Interviewer: The target is a bacterial two-component response regulator, possibly just one domain of it: MKKILIVEDQEEIRELIRVTLEFDDYDIQEAPNGDEGLRKAASFRPDLILLDVMMPGGLNGLQVCQRIKSDAALKRTKVILLTARGQEADRQAGLQAGADEYLIKPFSPLELMKVIGKVIR

The starting design is an 85-residue minibinder: PEKVDEIVEFLKELFKKFLEKIGGELGESEREILEIIEKDILEFLKMKVKRAKEEYLDDVLEKLLKVIYYFILILEKFFREEREE

This is the structural model for those sequences.
Amino acid sequence: MKKILIVEDQEEIRELIRVTLEFDDYDIQEAPNGDEGLRKAASFRPDLILLDVMMPGGLNGLQVCQRIKSDAALKRTKVILLTARGQEADRQAGLQAGADEYLIKPFSPLELMKVIGKVIR
Amino acid sequence: PEKVDEIVEFLKELFKKFLEKIGGELGESEREILEIIEKDILEFLKMKVKRAKEEYLDDVLEKLLKVIYYFILILEKFFREEREE
């Protein structure tokens, strides 16, 4: 059973992702901000993190991605960044931080499943 | 299979009804984006209903309604913000 962590501050997006993933056999945890996302990444050791770039408050998604990719304990963890439409600079920064894929909001449940399929098999 | 088609049509009509509240007057480019997204969501709904065992159809429908609900909220916010800019 693949382990997926959802790091997203907007409840409606987080819930859409969760319900979409619940059609399949995943072990799912959620975090509403970057700090909790890092804490849960360390304890949950997910196979995949769906990570919003634009999160208010402490750590943003690029900072979280950087820390995840530099952590030897999480070197196998895949990261899909959730980016806003028109934010090319954030996408480029995500690639430099080591993100495995990205998904532009708003995305359909079908797009979500397709991108996840590219990253985890 | 006829039951699957009836369920898909019901979900399609429900989704379209909610989109009418968002739609108002969308520009041509916004409408094109919406049409692509609509096709994706309808394909997803059909796939999940078609693959569901009959004994679990109620559970599948409940989840699909939640998908529709949250997706509509996301789209409503997205298109409202586009027009305010």

How does it sit?

Designer: Every structure and binding effect here is computed, with nothing measured in a laboratory. The binder lays its second and third helices across a largely hydrophobic patch. Its Phe44, Val67, Phe71 and Ile74 cover the target's Leu16, Val19, Phe23 and Pro109, while its Leu75 and Phe78 rest on Pro106. At the edges, binder Asp40 and Lys77 hydrogen-bond to target Ser108 and Gln10, respectively.

Interviewer: What happens with L75K/F78W?

Designer: It is a far poorer predicted binder, with no reliable placement on the target. Both original residues touch the target's Pro106. Charge or extra bulk may be unwelcome beside that nonpolar ring.

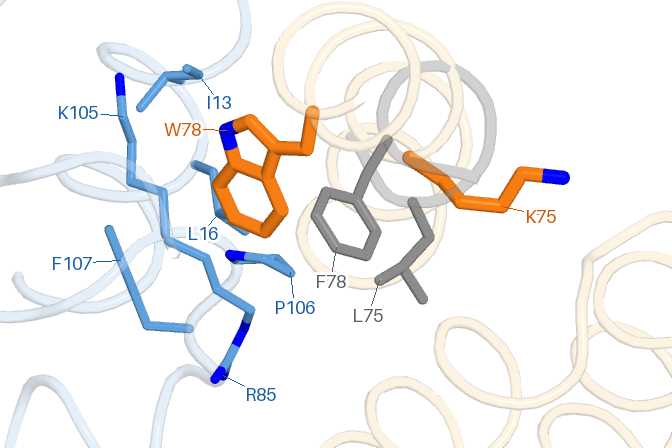
L75K/F78W near target Lys105, Pro106 and Phe107, with old side chains gray, new ones orange and target residues blue. The close-ups each come from a single predicted structure, whose polar contacts are dashed; only those that persist from model to model count as bonds in the text.

Interviewer: And D40E/E43P/F71E?

Designer: It comes out far behind in the prediction, and its position is uncertain. Glutamate replaces a ring lying against target Leu16 and Pro109, proline may disrupt the second helix, and the hydrogen-bonding Asp40 is lengthened. Any could be responsible.

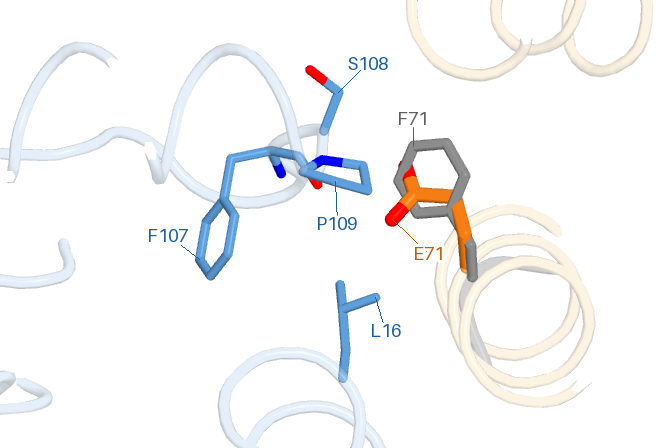
F71E beside target Leu16, Phe107, Ser108 and Pro109.

Interviewer: What about V60L alone?

Designer: That is a poorer predicted binder. Leucine reaches the target's Phe23, which valine only grazes, but binder Asp40 loses Ser108 and Val67 loses Leu16. The larger side chain may shift the binder, at a cost that new contacts don't repay.

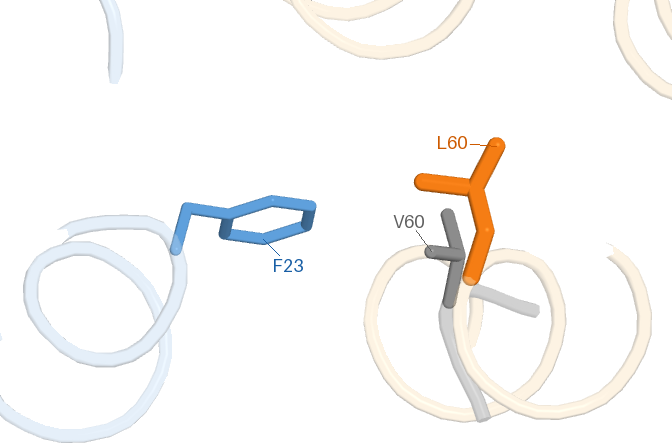
V60L beside target Phe23.

Interviewer: How does F44L/K63D/I74Q fare?

Designer: The prediction puts it far behind, without a dependable pose. The mutations shrink the group against target Phe23 and Pro109, remove the lysine that hydrogen-bonds to the target's Glu22 backbone, and put a polar amide by its Ile13 and Leu16.

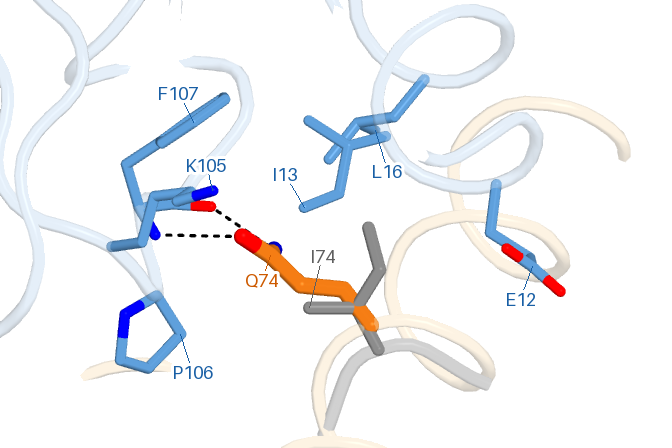
I74Q near target Glu12, Ile13 and Leu16.

Interviewer: And L64V/I74A/F78L?

Designer: A poorer predicted binder. Val64 still touches target Phe23, and Leu78 keeps Pro106 while adding Ile13, but Ala74 falls short of Leu16. Binder Val67 loses Leu16 too, so thinner coverage there may contribute.

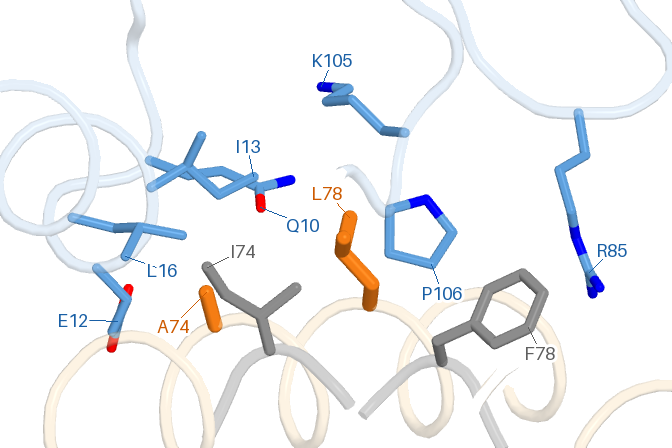
I74A/F78L near target Ile13, Leu16 and Pro106.

Interviewer: What does V67L/Y70F/I74S do?

Designer: It comes out about level in the prediction, so the starting design remains the current lead. Leu67 extends to target Thr20 and Pro109, whereas Phe70 loses Glu12 and Ser74 hardly reaches the surface. Binder Lys77 trades Gln10 for a salt bridge with Glu12. Gains and losses plausibly cancel.

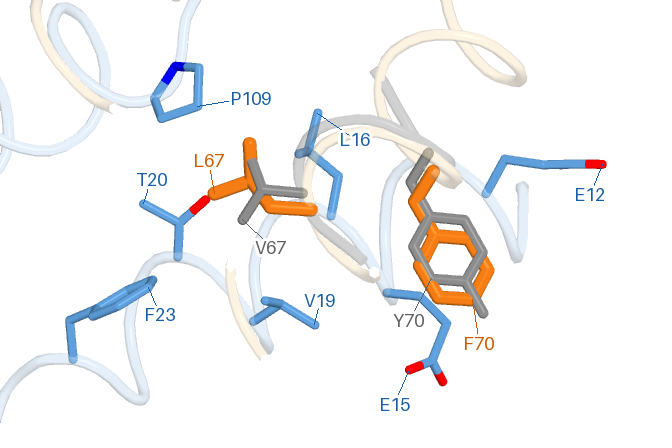
V67L/Y70F near target Glu15, Leu16, Val19 and Pro109.

Interviewer: What about I37L?

Designer: It is a better predicted binder and becomes the current lead. Isoleucine makes no lasting contact, but leucine settles against the target's Pro106, Phe107 and Ser108. The two are the same size, so branching farther from the backbone probably suits this loop.

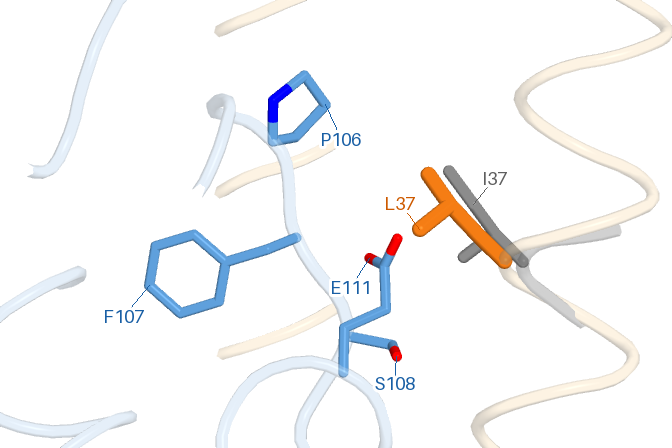
I37L beside target Pro106, Phe107 and Ser108.

Interviewer: From there, L37W/K48L/K77I?

Designer: It falls far behind the current lead in the prediction, with no convincing arrangement. Tryptophan may be too large for the loop Leu37 touches. The lysine on target Phe23 also goes, as does the one now paired with target Glu12.

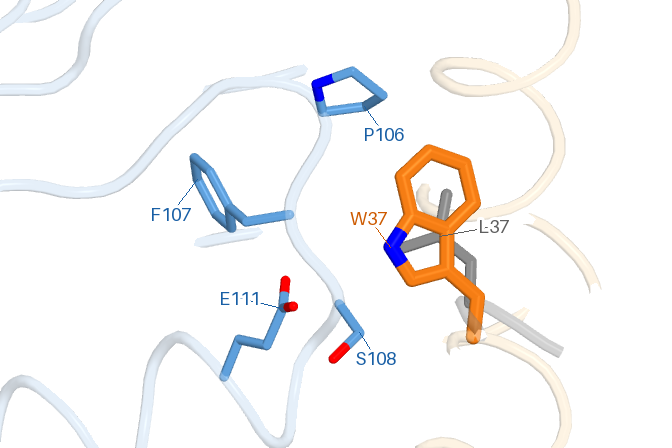
L37W beside target Pro106, Phe107 and Ser108.

Interviewer: And E43D/I74F/L75P?

Designer: This is a much poorer predicted binder, with no trustworthy pose. Proline lacks the backbone hydrogen a helix needs, so it may distort the stretch facing target Pro106. The shorter side chain at target Leu110 and the bulkier one at Ile13 are also suspects.

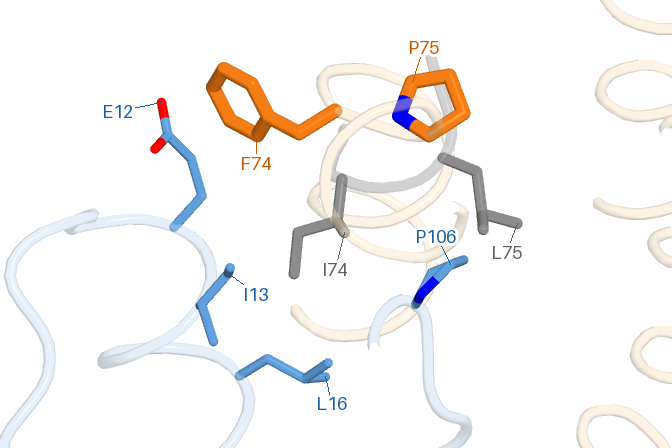
I74F/L75P laid onto the earlier design's pose, near target Ile13, Leu16 and Pro106.

Interviewer: What comes of E32K/E85Q?

Designer: It comes out ahead in the prediction, and both mutations carry forward. Neither position holds a steady target contact before or after. Binder Phe44 and Lys48 pick up target Met113 while Val67 loses Pro109, but the contacts don't really explain the gain.

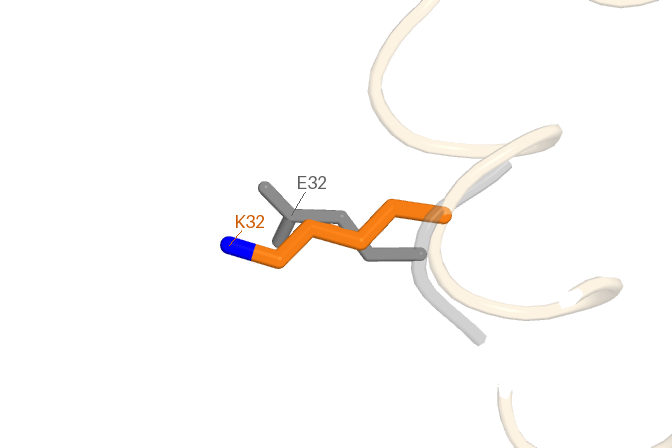
E32K, with no target residue close enough to draw.

Interviewer: How about L37Q/I74L/F78E?

Designer: The prediction leaves it far behind. Gln37 hydrogen-bonds to the target backbone at Pro106 and Ser108, Leu74 swaps Glu12 for Pro106, and Glu78 touches Lys105 and Pro106. Contacts with target Met113 disappear. Polar groups may be poor substitutes for hydrophobic cover on this loop, even with hydrogen bonds.

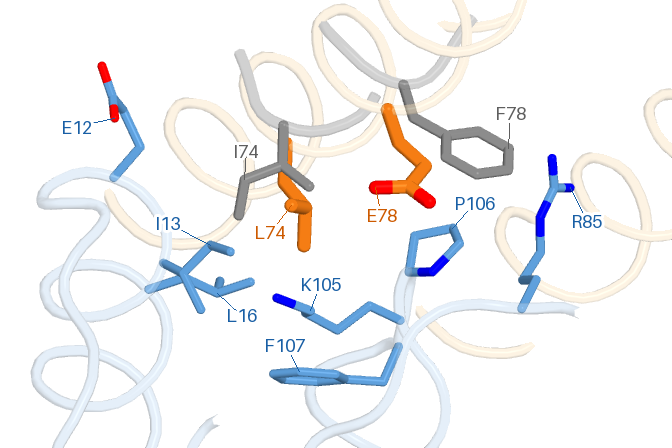
I74L/F78E near target Ile13, Leu16, Lys105 and Pro106.

Interviewer: And L75F by itself?

Designer: It is a poorer predicted binder. Leucine touches target Pro106, but phenylalanine finds no stable contact, and binder Phe71 loses Leu16 and Ser108. The rigid ring seems to fit badly and unsettle its neighbor a helical turn away.

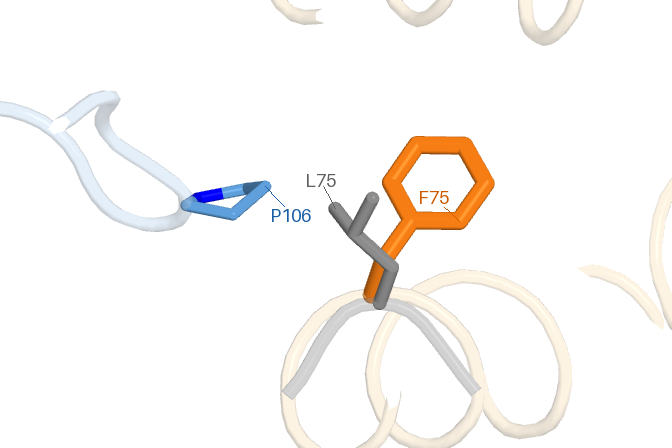
L75F beside target Pro106.

Interviewer: What happens with D40R/F71V/L75K?

Designer: It lands far behind in the prediction, with its placement unresolved. Arginine might complement the target's nearby Glu111, but it replaces the aspartate bonded to Ser108. Meanwhile, valine offers less surface to target Leu16 and Pro109, and lysine brings charge to Pro106.

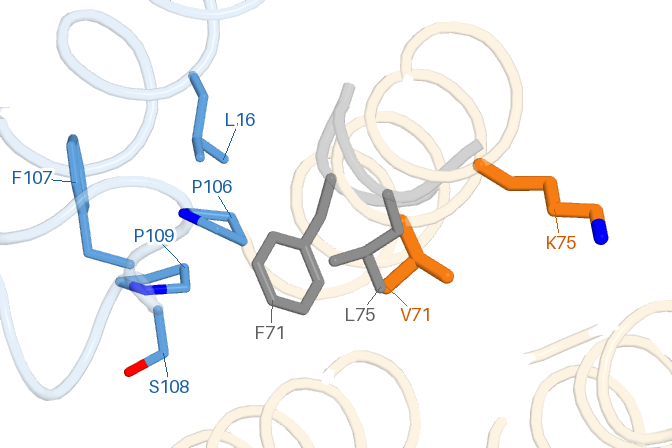
F71V/L75K laid onto the earlier design's pose, near target Leu16, Pro106 and Pro109.

Interviewer: And K48L/L73Y/L75F?

Designer: A far poorer predicted binder, lacking a credible pose. The original residues touch target Phe23 and Met113, Glu12, and Pro106, respectively. L75F alone does less harm, so the other mutations probably add to the damage.

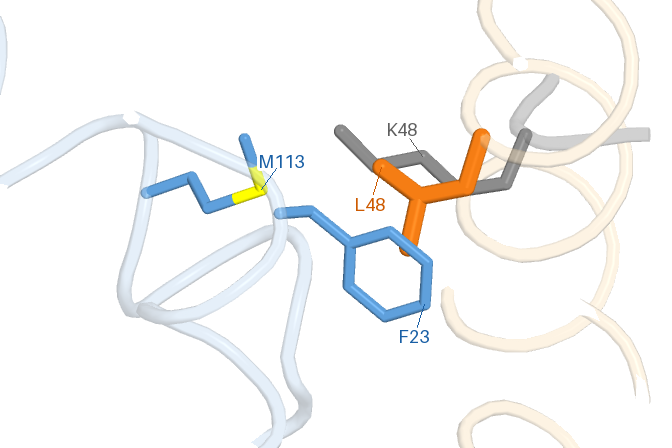
K48L beside target Phe23 and Met113.

Interviewer: What does K48N do?

Designer: It comes out behind in the prediction. Asparagine keeps target Phe23 but loses Met113, as does binder Phe44, and Leu37 slips off Pro106. Lysine's long chain may provide reach that a shorter residue lacks.

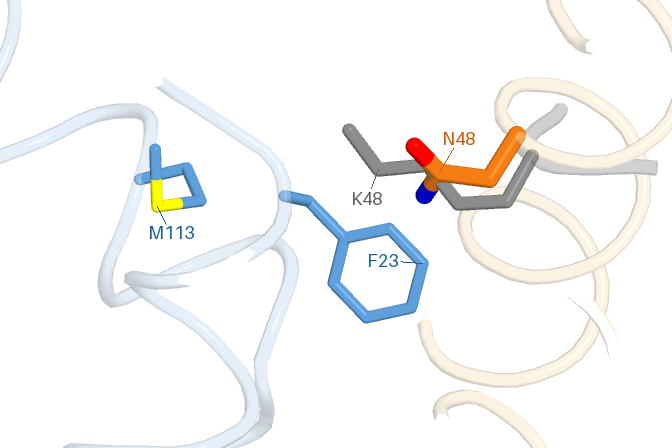
K48N beside target Phe23 and Met113.

Interviewer: How does D40T/K77Y fare?

Designer: It is a much poorer predicted binder and has no settled position. Lys77 only brushes the target in the current lead, which points suspicion at losing Asp40's hydrogen bond to target Ser108. A disruptive tyrosine can't be excluded, though.

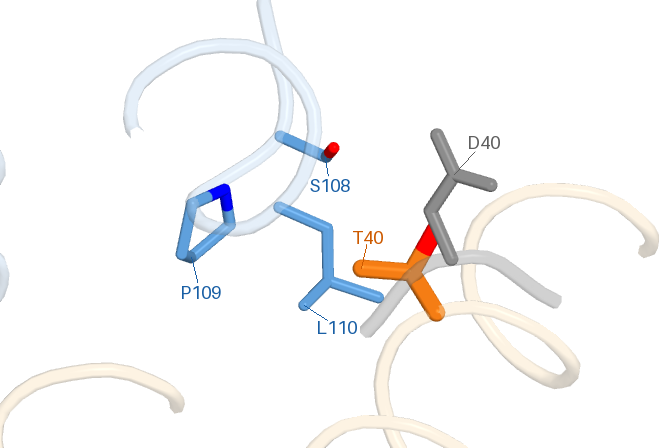
D40T beside target Ser108, Pro109 and Leu110.

Interviewer: And F44L alone?

Designer: This single mutation puts the design far behind in the prediction and leaves no reliable pose. Phe44 spans the target's Thr20, Phe23, Pro109, Leu110 and Met113. Leucine is hydrophobic too, but probably too small to bridge them, which could also explain the earlier step containing F44L.

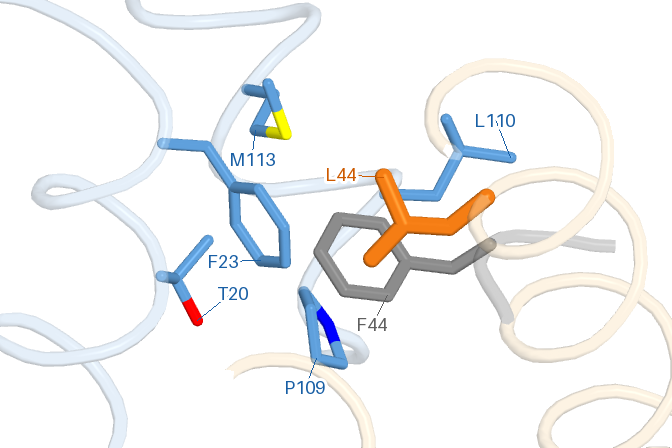
F44L among target Thr20, Phe23, Pro109, Leu110 and Met113.

Interviewer: What about V67I/L73E/K77R?

Designer: It is a better predicted binder and becomes the current lead. Arg77 hydrogen-bonds to target Gln10 and forms a salt bridge with Glu12, both of which the lysine only skims. Ile67 keeps Leu16 and Val19, while Glu73 eases away from Glu12. Arginine's long, branched, charged end may suit this polar rim, but no mutation here is isolated.

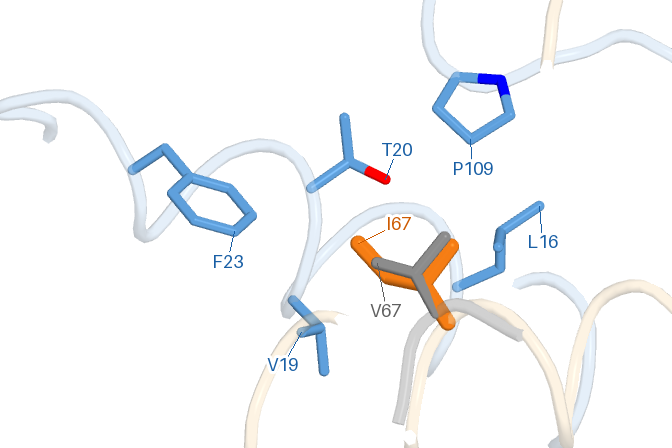
V67I near target Leu16, Val19 and Phe23.

Interviewer: Which design is best overall?

Designer: That one, carrying E32K/I37L/V67I/L73E/K77R/E85Q. It is a far better predicted binder than the start, with a confidently modelled interface. Its sequence is: PEKVDEIVEFLKELFKKFLEKIGGELGESERKILEILEKDILEFLKMKVKRAKEEYLDDVLEKLLKIIYYFIEILERFFREEREQ

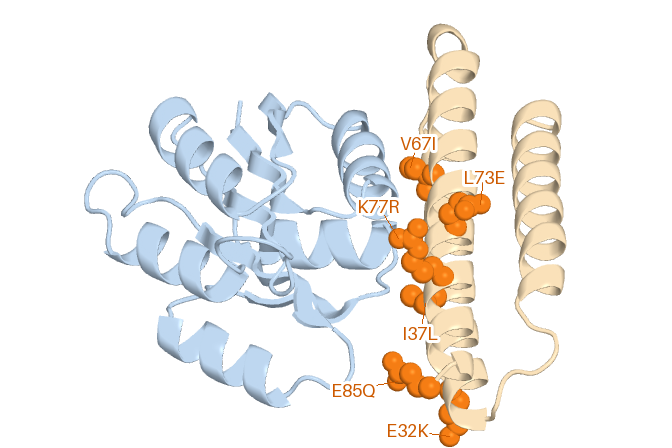
The final complex, with the target pale blue, the binder pale orange and side chains that differ from the start as orange spheres.

Interviewer: So what does this target want?

Designer: The predictions favor well-fitted hydrophobic side chains with polar partners at the rim. The clearest evidence is for binder Phe44 between target Phe23 and Pro109, Leu37 and Leu75 by Pro106, and the long Lys48 over Phe23. They also favor an aliphatic residue at binder position 67 against Leu16 and Val19, and keeping Phe71, Phe78 and Asp40, although those positions change only in combinations. Arginine at 77 appears to suit target Gln10 and Glu12, and position 74 can tolerate serine alongside other changes.

Avoid shrinking binder positions 44 or 48, enlarging 60 or 75, and, less certainly, putting proline in the helices or charge against target Pro106. Extra contacts alone don't ensure stronger predicted binding, since one local gain can cost others across the interface.